Designing a minibinder against an AraC effector-binding domain

The target is an AraC effector-binding domain-containing protein from Bacillota.

Target sequence: MDYKIIEKDSFTVMGASKTFKYDSAKTEIPKFWLEVHQPEKKKGVCGMYGISIDESMGSDEFEYLIADNYNPAAEIPEGFVTKVIPAYTWAVFACRGGMPRSLQDVNKKIFSEWLPNSKDYEIAAGYNIEMYSDPAKYTKGIQDEKYYSEIWIPVKKK

Starting binder sequence: SPLYMIYKQLSEEAKQILKDFIKKLLEENGVESSDELDDEPKKEFADFAKKVFEENGLVFDYDEDEDFDDNDFAEVIMSFLYDDYQEEKKNQ

Predicted structure:
Amino acid sequence: MDYKIIEKDSFTVMGASKTFKYDSAKTEIPKFWLEVHQPEKKKGVCGMYGISIDESMGSDEFEYLIADNYNPAAEIPEGFVTKVIPAYTWAVFACRGGMPRSLQDVNKKIFSEWLPNSKDYEIAAGYNIEMYSDPAKYTKGIQDEKYYSEIWIPVKKK
Amino acid sequence: SPLYMIYKQLSEEAKQILKDFIKKLLEENGVESSDELDDEPKKEFADFAKKVFEENGLVFDYDEDEDFDDNDFAEVIMSFLYDDYQEEKKNQ
Repeated sequence: MDYKIIEKDSFTVMGASKTFKYDSAKTEIPKFWLEVHQPEKKKGVCGMYGISIDESMGSDEFEYLIADNYNPAAEIPEGFVTKVIPAYTWAVFACRGGMPRSLQDVNKKIFSEWLPNSKDYEIAAGYNIEMYSDPAKYTKGIQDEKYYSEIWIPVKKK
Repeated sequence: SPLYMIYKQLSEEAKQILKDFIKKLLEENGVESSDELDDEPKKEFADFAKKVFEENGLVFDYDEDEDFDDNDFAEVIMSFLYDDYQEEKKNQ
């Protein structure tokens, strides 16, 4: 599995935030993506990141953000928020190939193989980040065989 | 979301074909909205929509053991298309 360990300082993202229940998130999060990108609303977020936050790591709900890196030179659109992502050591997993399978396959291996078998690392916090490359840079968009995305898991040494 | 990003790559012609199919399903089932459809018409829509995606060079392929099924797929795509339909109606 293609991954690297990165120590990253805190960083600020800007985007839309909504709370979801785990049981319904699989259908409600896609609808949230459409809602945020409706043309008549003129939302100012591309959605480089999908960020899931459950700080208690035991709730039936979590906060989800559709976000970009914060640009302090730009206005924050009405209804959008900024969020500081804490400093963590991240396991950053590369997902190569067309979506959704490239991301699904990596995610499955992280939780079924990598984490259970890791001698060095365990989950540090209730954050999960999916990073998406810009589909417009690919001839076939997100289904291009060269499409690139990432899964970021905060980790700490055992 | 991958499903949203794939939907966004669908042509406007393909989206219209799907909207027309939903309208037909509503009429055949005697209901006024897609959330009133039972599981069978939803699966019929899901099967049709996957073929329309494939004809547009798009594949939406989930493992069935990922707790995401044809009814979930239909629910999301119908919701996407409903928003487009309401926007078209507002502009007429």

Every structure described here, and every gain, loss or neutral effect, is a computational estimate rather than a measurement.

Problem 1. In the binder, loop residue L58 grazes target Q143, while V76 on helix 4 rests against target T27 and P30. What do the mutations L58→N and V76→L do?

Solution. They are predicted to be very harmful, so the starting design remains the parent sequence. N58 settles against target Q143, while L76 trades target T27 for K31. The longer leucine may fit poorly in valine's place, though either mutation could be responsible.

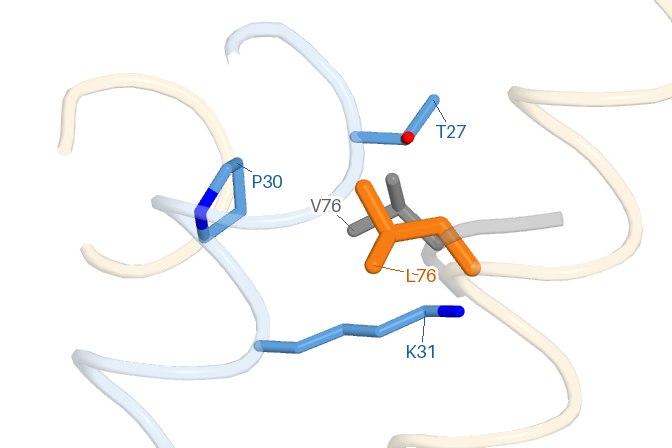
V76→L near target T27, P30 and K31, with the old side chain gray, the new one orange and target residues blue. Each close-up shows one of several predicted models, with close polar atoms joined by dashes; the text counts only contacts that most of the models share.

Problem 2. Binder M5 on helix 1 lies among target W33, Y132 and I142, and loop residue E66 brushes target K108. How does M5→R fare with E66→T and, beside target T27 and P30, V76→A?

Solution. The variant underperforms badly in silico and is dropped. It cannot be placed reliably on the target, so its contacts are unknown. Putting a charge among hydrophobic side chains is one plausible cost.

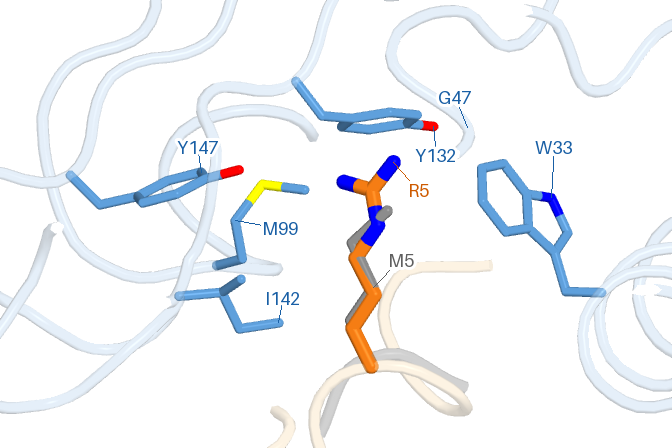
M5→R, laid onto the parent's pose, among target residues including W33, Y132 and I142.

Problem 3. Binder I6 on helix 1 touches target I142 and Q143, and S79 on helix 4 meets target K31. What follows from I6→L and S79→A?

Solution. The pair is predicted to be helpful and enters the parent sequence. Both positions keep their partners, and binder D61 gains a backbone hydrogen bond with target Q104. Leucine and alanine favor helices more than the residues they replace, which may steady the binding surface.

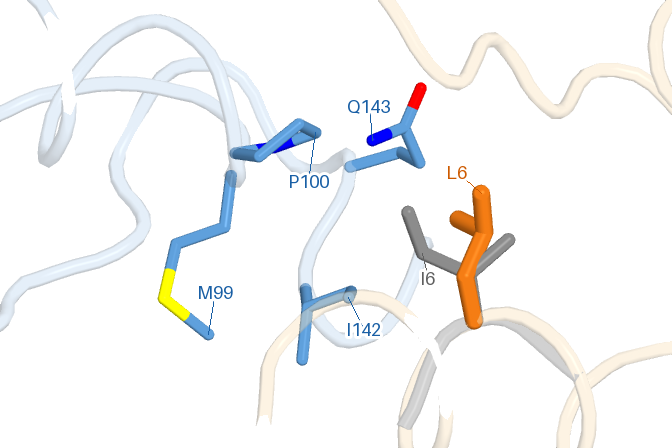
I6→L beside target M99, P100, I142 and Q143.

Problem 4. Neither K8 on the binder's helix 1 nor F45 on its helix 3 has a lasting target contact. Do K8→Q and F45→M matter?

Solution. Together they are predicted to be harmless but offer no clear gain, and the parent sequence stands. Neither new side chain engages the target, which may explain the small effect.

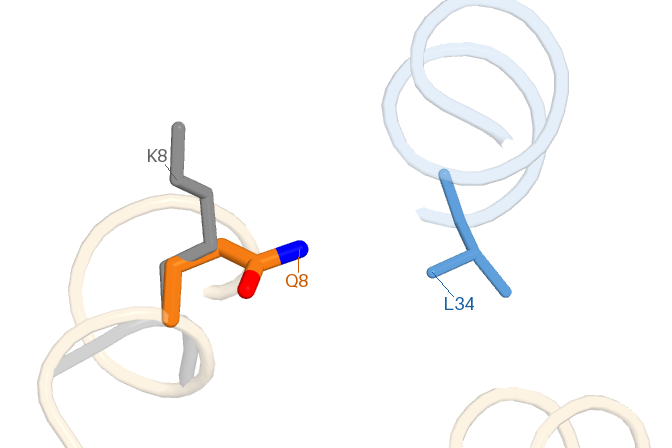
K8→Q with target L34.

Problem 5. Binder Q9 on helix 1 hydrogen-bonds to the backbone of target K140 and I142 and touches G141 between them. Binder loop residue V59 makes a backbone hydrogen bond with target Q143. What about Q9→S with V59→I?

Solution. This trial underperforms severely in silico and is set aside. I59 keeps the backbone bond, but S9 has no stable contact. Serine is probably too short to reach the target loop.

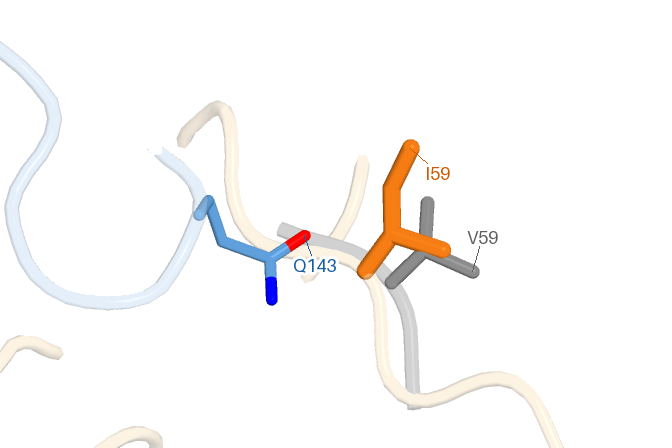
V59→I next to target Q143.

Problem 6. Binder D83 on helix 4 leans on target L34, while binder K8 and loop residue L37 lack steady target partners. How do K8→Q, L37→F and D83→N perform together?

Solution. The combination outperforms the parent sequence in silico and replaces it. N83 stays against target L34 and adds a hydrogen bond to target Q38, while Q8 and F37 remain unengaged. The new bond may contribute, but so might an effect of F37 on the fold.

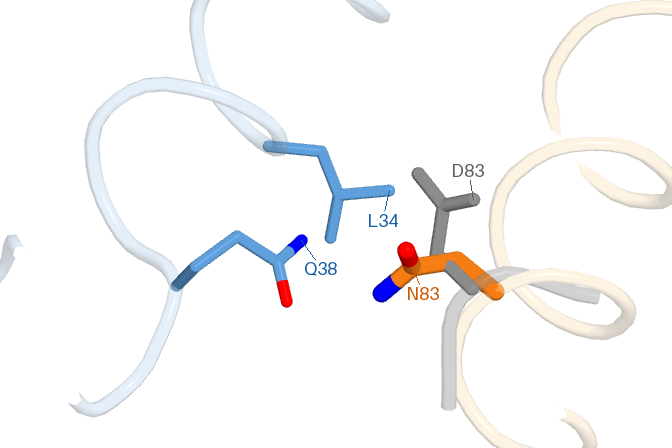
D83→N beside target L34 and Q38.

Problem 7. Binder F45 on helix 3 and L81 on helix 4 make no regular contact with the target. What comes of F45→M with L81→A?

Solution. These mutations are predicted to be helpful, and both are carried forward. Neither new residue engages the target, although binder E75 now lies against target K31. The contacts hardly explain the gain; a small adjustment of the helices is possible.

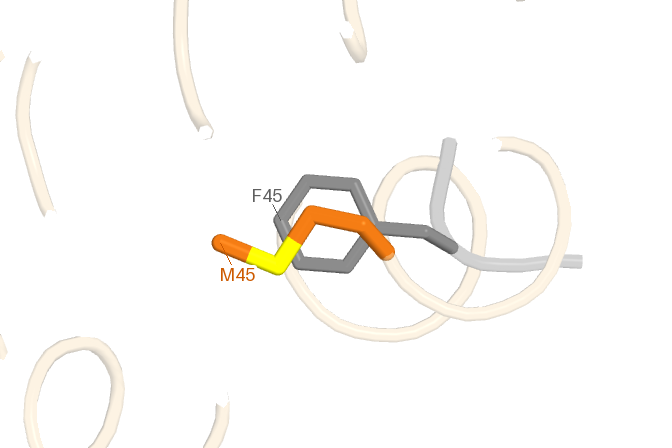
F45→M, with no target residue near enough to draw.

Problem 8. Binder S1, at the chain's tip, touches target P30 and W33, and F80 on helix 4 covers target P30 and L34. Binder Q9 holds the backbone of target K140 and I142. What happens with S1→M, Q9→N and F80→L?

Solution. The set is predicted to be highly harmful and is discarded. The binder shifts: M1 moves to target M99 and P100 and forms backbone hydrogen bonds with target Y64 and Y132, while binder M5 leaves target W33 and Y132. L80 keeps its neighbors, but N9 disengages. The new bonds apparently cannot repay these losses.

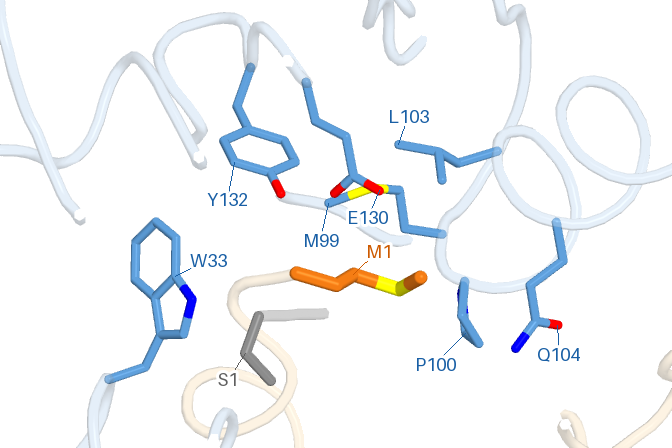
S1→M amid target residues including W33, M99, P100 and Y132.

Problem 9. Suppose S1→M, beside target P30 and W33, comes with D72→H instead. Binder D72 on helix 4 touches target T27 and forms a salt bridge with target K26. What is the result?

Solution. In silico the pair underperforms by a wide margin and is not kept. M1 again moves to target M99 and P100. H72 retains its neighbors but loses the salt bridge, as expected without a negative charge. Either change could account for the decline.

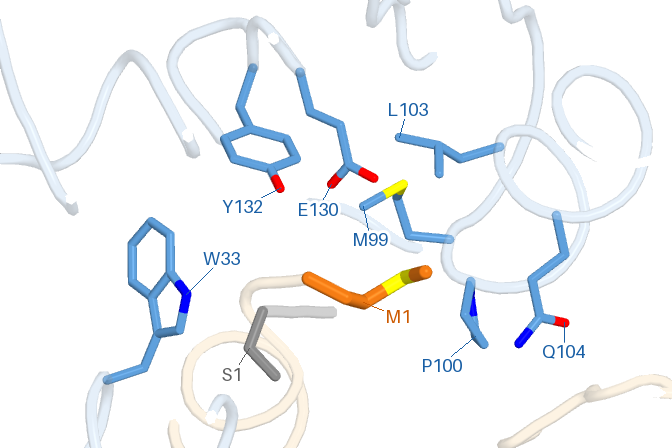
S1→M with nearby target residues, including M99, P100 and L103.

Problem 10. Binder loop residue D61 forms a salt bridge with target R101, and binder N83 contacts target L34 and Q38. How does D61→N fare with the reversal N83→D?

Solution. The change is predicted to be harmful, leaving the parent sequence in place. N61 only skims target P100, R101 and Q104, whereas D83 keeps its contacts, even the hydrogen bond to target Q38. The lost salt bridge is therefore the likelier cause.

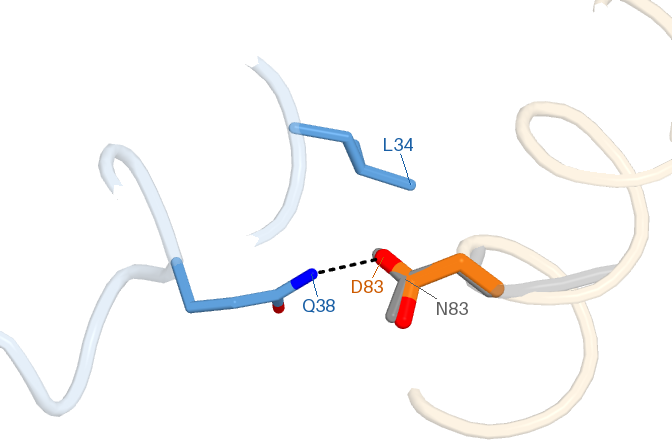
N83→D beside target L34 and Q38.

Problem 11. Binder E75 on helix 4 touches target T27 and pairs with target K31, but sits near the like-charged target E28. Binder M5 meets target W33, Y132 and I142, and Q9 bonds to the target's backbone. What do M5→E, Q9→N and E75→V bring?

Solution. They underperform heavily in silico and are rejected. E5 touches target P135 and I142 but neither aromatic ring, N9 loses its hold, and V75 keeps only target T27. Any relief of repulsion seems outweighed by the lost packing, hydrogen bonds and salt bridge.

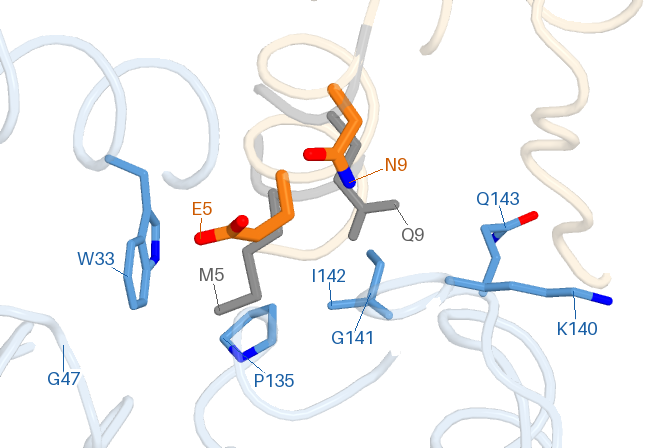
M5→E and Q9→N near target W33, P135 and the K140 to Q143 loop.

Problem 12. On helix 4, binder A79 sits against target K31, and F80 against target P30 and L34. What is the effect of A79→Q and F80→R?

Solution. The effect is predicted to be very harmful, and neither mutation is retained. Q79 finds no steady partner, R80 touches only target L34, and the binder shifts, taking its S1 away from target P30 and W33. Long polar side chains seem ill suited to this largely nonpolar patch.

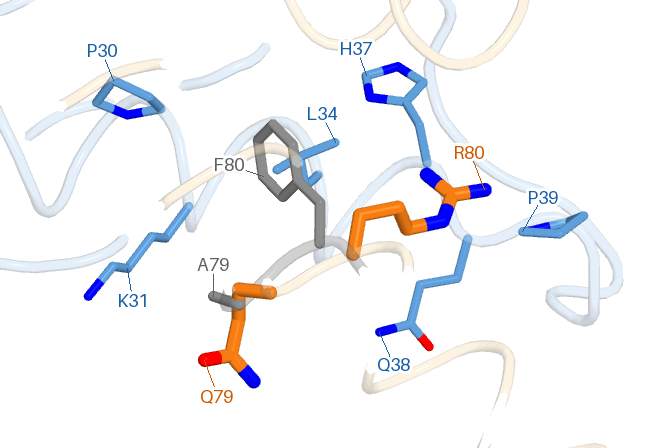
F80→R and A79→Q facing target residues including P30, K31 and L34.

Problem 13. In the binder's acidic loop, D61 pairs with target R101, and D67 makes a backbone hydrogen bond with target K26. Where do D61→G and D67→S lead?

Solution. The variant greatly underperforms the parent sequence in silico and is dropped. S67 preserves the backbone bond, but G61 scarcely reaches target R101. Binder F60 also leaves target P100, and binder D63 loses its salt bridge to target K108. Less charge and more flexibility may together loosen the loop.

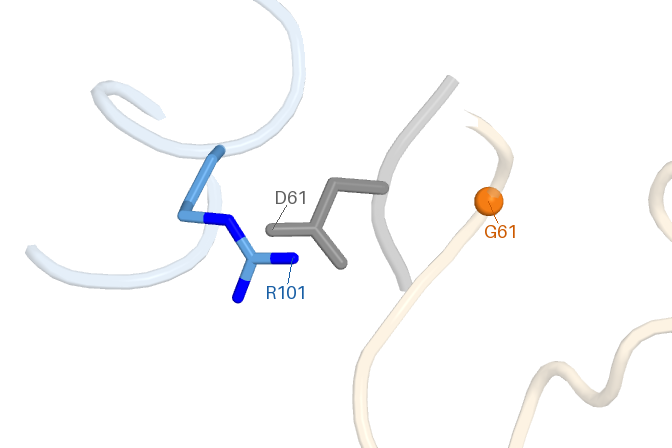
D61→G opposite target R101.

Problem 14. Binder E75 contacts target T27 and K31, and its neighbor V76 contacts target T27 and P30. How does the design respond to E75→T and V76→Y?

Solution. The mutations are predicted to be strongly harmful and are left behind. No dependable binding arrangement emerges, so any explanation is tentative: tyrosine may be too bulky, and threonine cannot form the salt bridge to target K31.

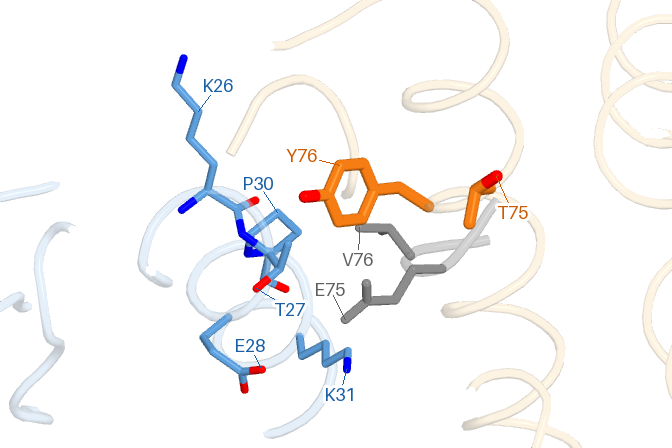
V76→Y and E75→T by target K26, T27, E28, P30 and K31.

Problem 15. The same binder positions, facing target T27, P30 and K31, now receive E75→Y and V76→F. How do these aromatic side chains fare?

Solution. They underperform sharply in silico, and the parent sequence is unchanged. F76 still meets target T27 and P30, but Y75 has no lasting contact, and binder D72 slips off target T27. The missing salt bridge and crowding at position 76 are both plausible causes.

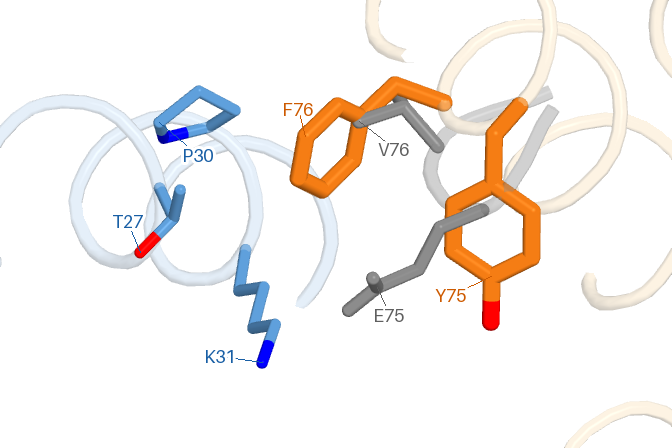
E75→Y and V76→F near target T27, P30 and K31, with the parent laid onto the new pose.

Problem 16. Binder S1 touches target P30 and W33, and V59 has its backbone bond with target Q143. What should we expect from S1→W and V59→S?

Solution. This pair is predicted to be harmful and is not adopted. S59 keeps the bond, while W1 abandons serine's partners for target P100. As with methionine, a large first residue may not fit where serine does.

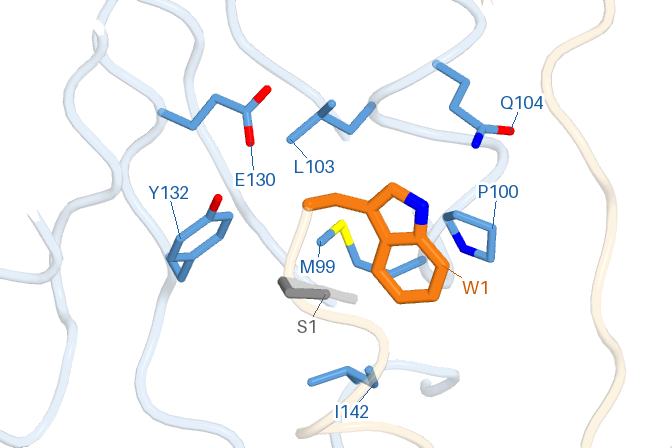
S1→W among target residues including M99, P100 and Y132.

Problem 17. Binder P2 begins helix 1 against target M99 and P100, and F80 lies over target P30 and L34. What do P2→D and F80→W do?

Solution. The variant underperforms markedly in silico and is discarded. Both positions keep their partners, and W80 adds a hydrogen bond to the backbone of target P30. However, binder S1 loses target P30, and binder N83 loses target L34. A charge on a nonpolar patch, or a larger ring displacing its neighbors, may be the cost.

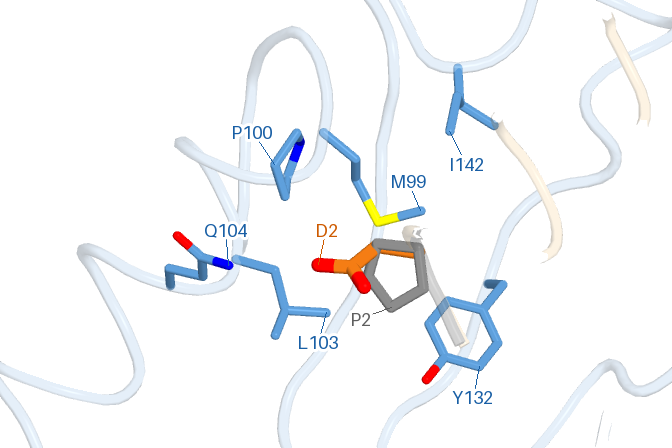
P2→D near target residues including M99 and P100.

The best design is the parent sequence from trial 7, which far outperforms the start in silico. It carries I6→L, K8→Q, L37→F, F45→M, S79→A, L81→A and D83→N.

Final binder sequence: SPLYMLYQQLSEEAKQILKDFIKKLLEENGVESSDEFDDEPKKEMADFAKKVFEENGLVFDYDEDEDFDDNDFAEVIMAFAYNDYQEEKKNQ

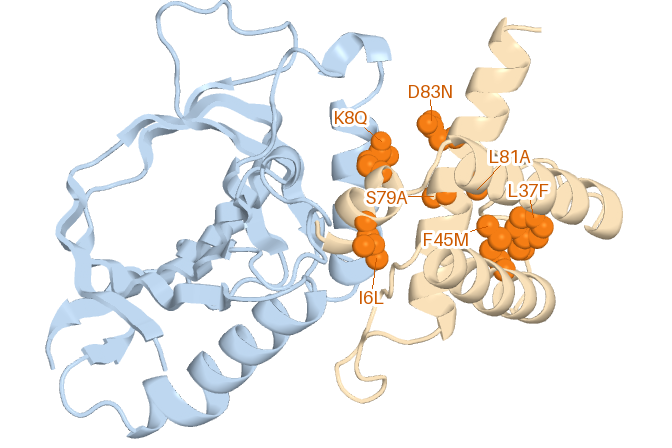
The final complex, with the target pale blue, the binder pale orange and side chains that differ from the start as orange spheres.

What does this target want from a binder? Because mutations come in groups, each preference is an inference. Around helix 1, the predictions favor a small residue at position 1, nonpolar P2 against target M99 and P100, and hydrophobic M5 among target W33, Y132 and I142. Leucine suits position 6, and position 9 seems to need glutamine's reach to bond with the backbone of target K140 and I142.

They also favor acidic side chains opposite the target's basic ones: binder D61 and D63 at target R101, D72 at target K26, and E75 at target K31. Along helix 4, compact V76, small A79 and aromatic F80 cover the target surface from T27 to L34, and polar N83 reaches target Q38.

The predictions disfavor bulk at binder positions 1 and 76, charge at 2, 5 and 80, shorter side chains at 9, and loss of the salt bridges. The modelled gains come from conservative interface mutations and changes outside the contact surface that leave these anchors intact.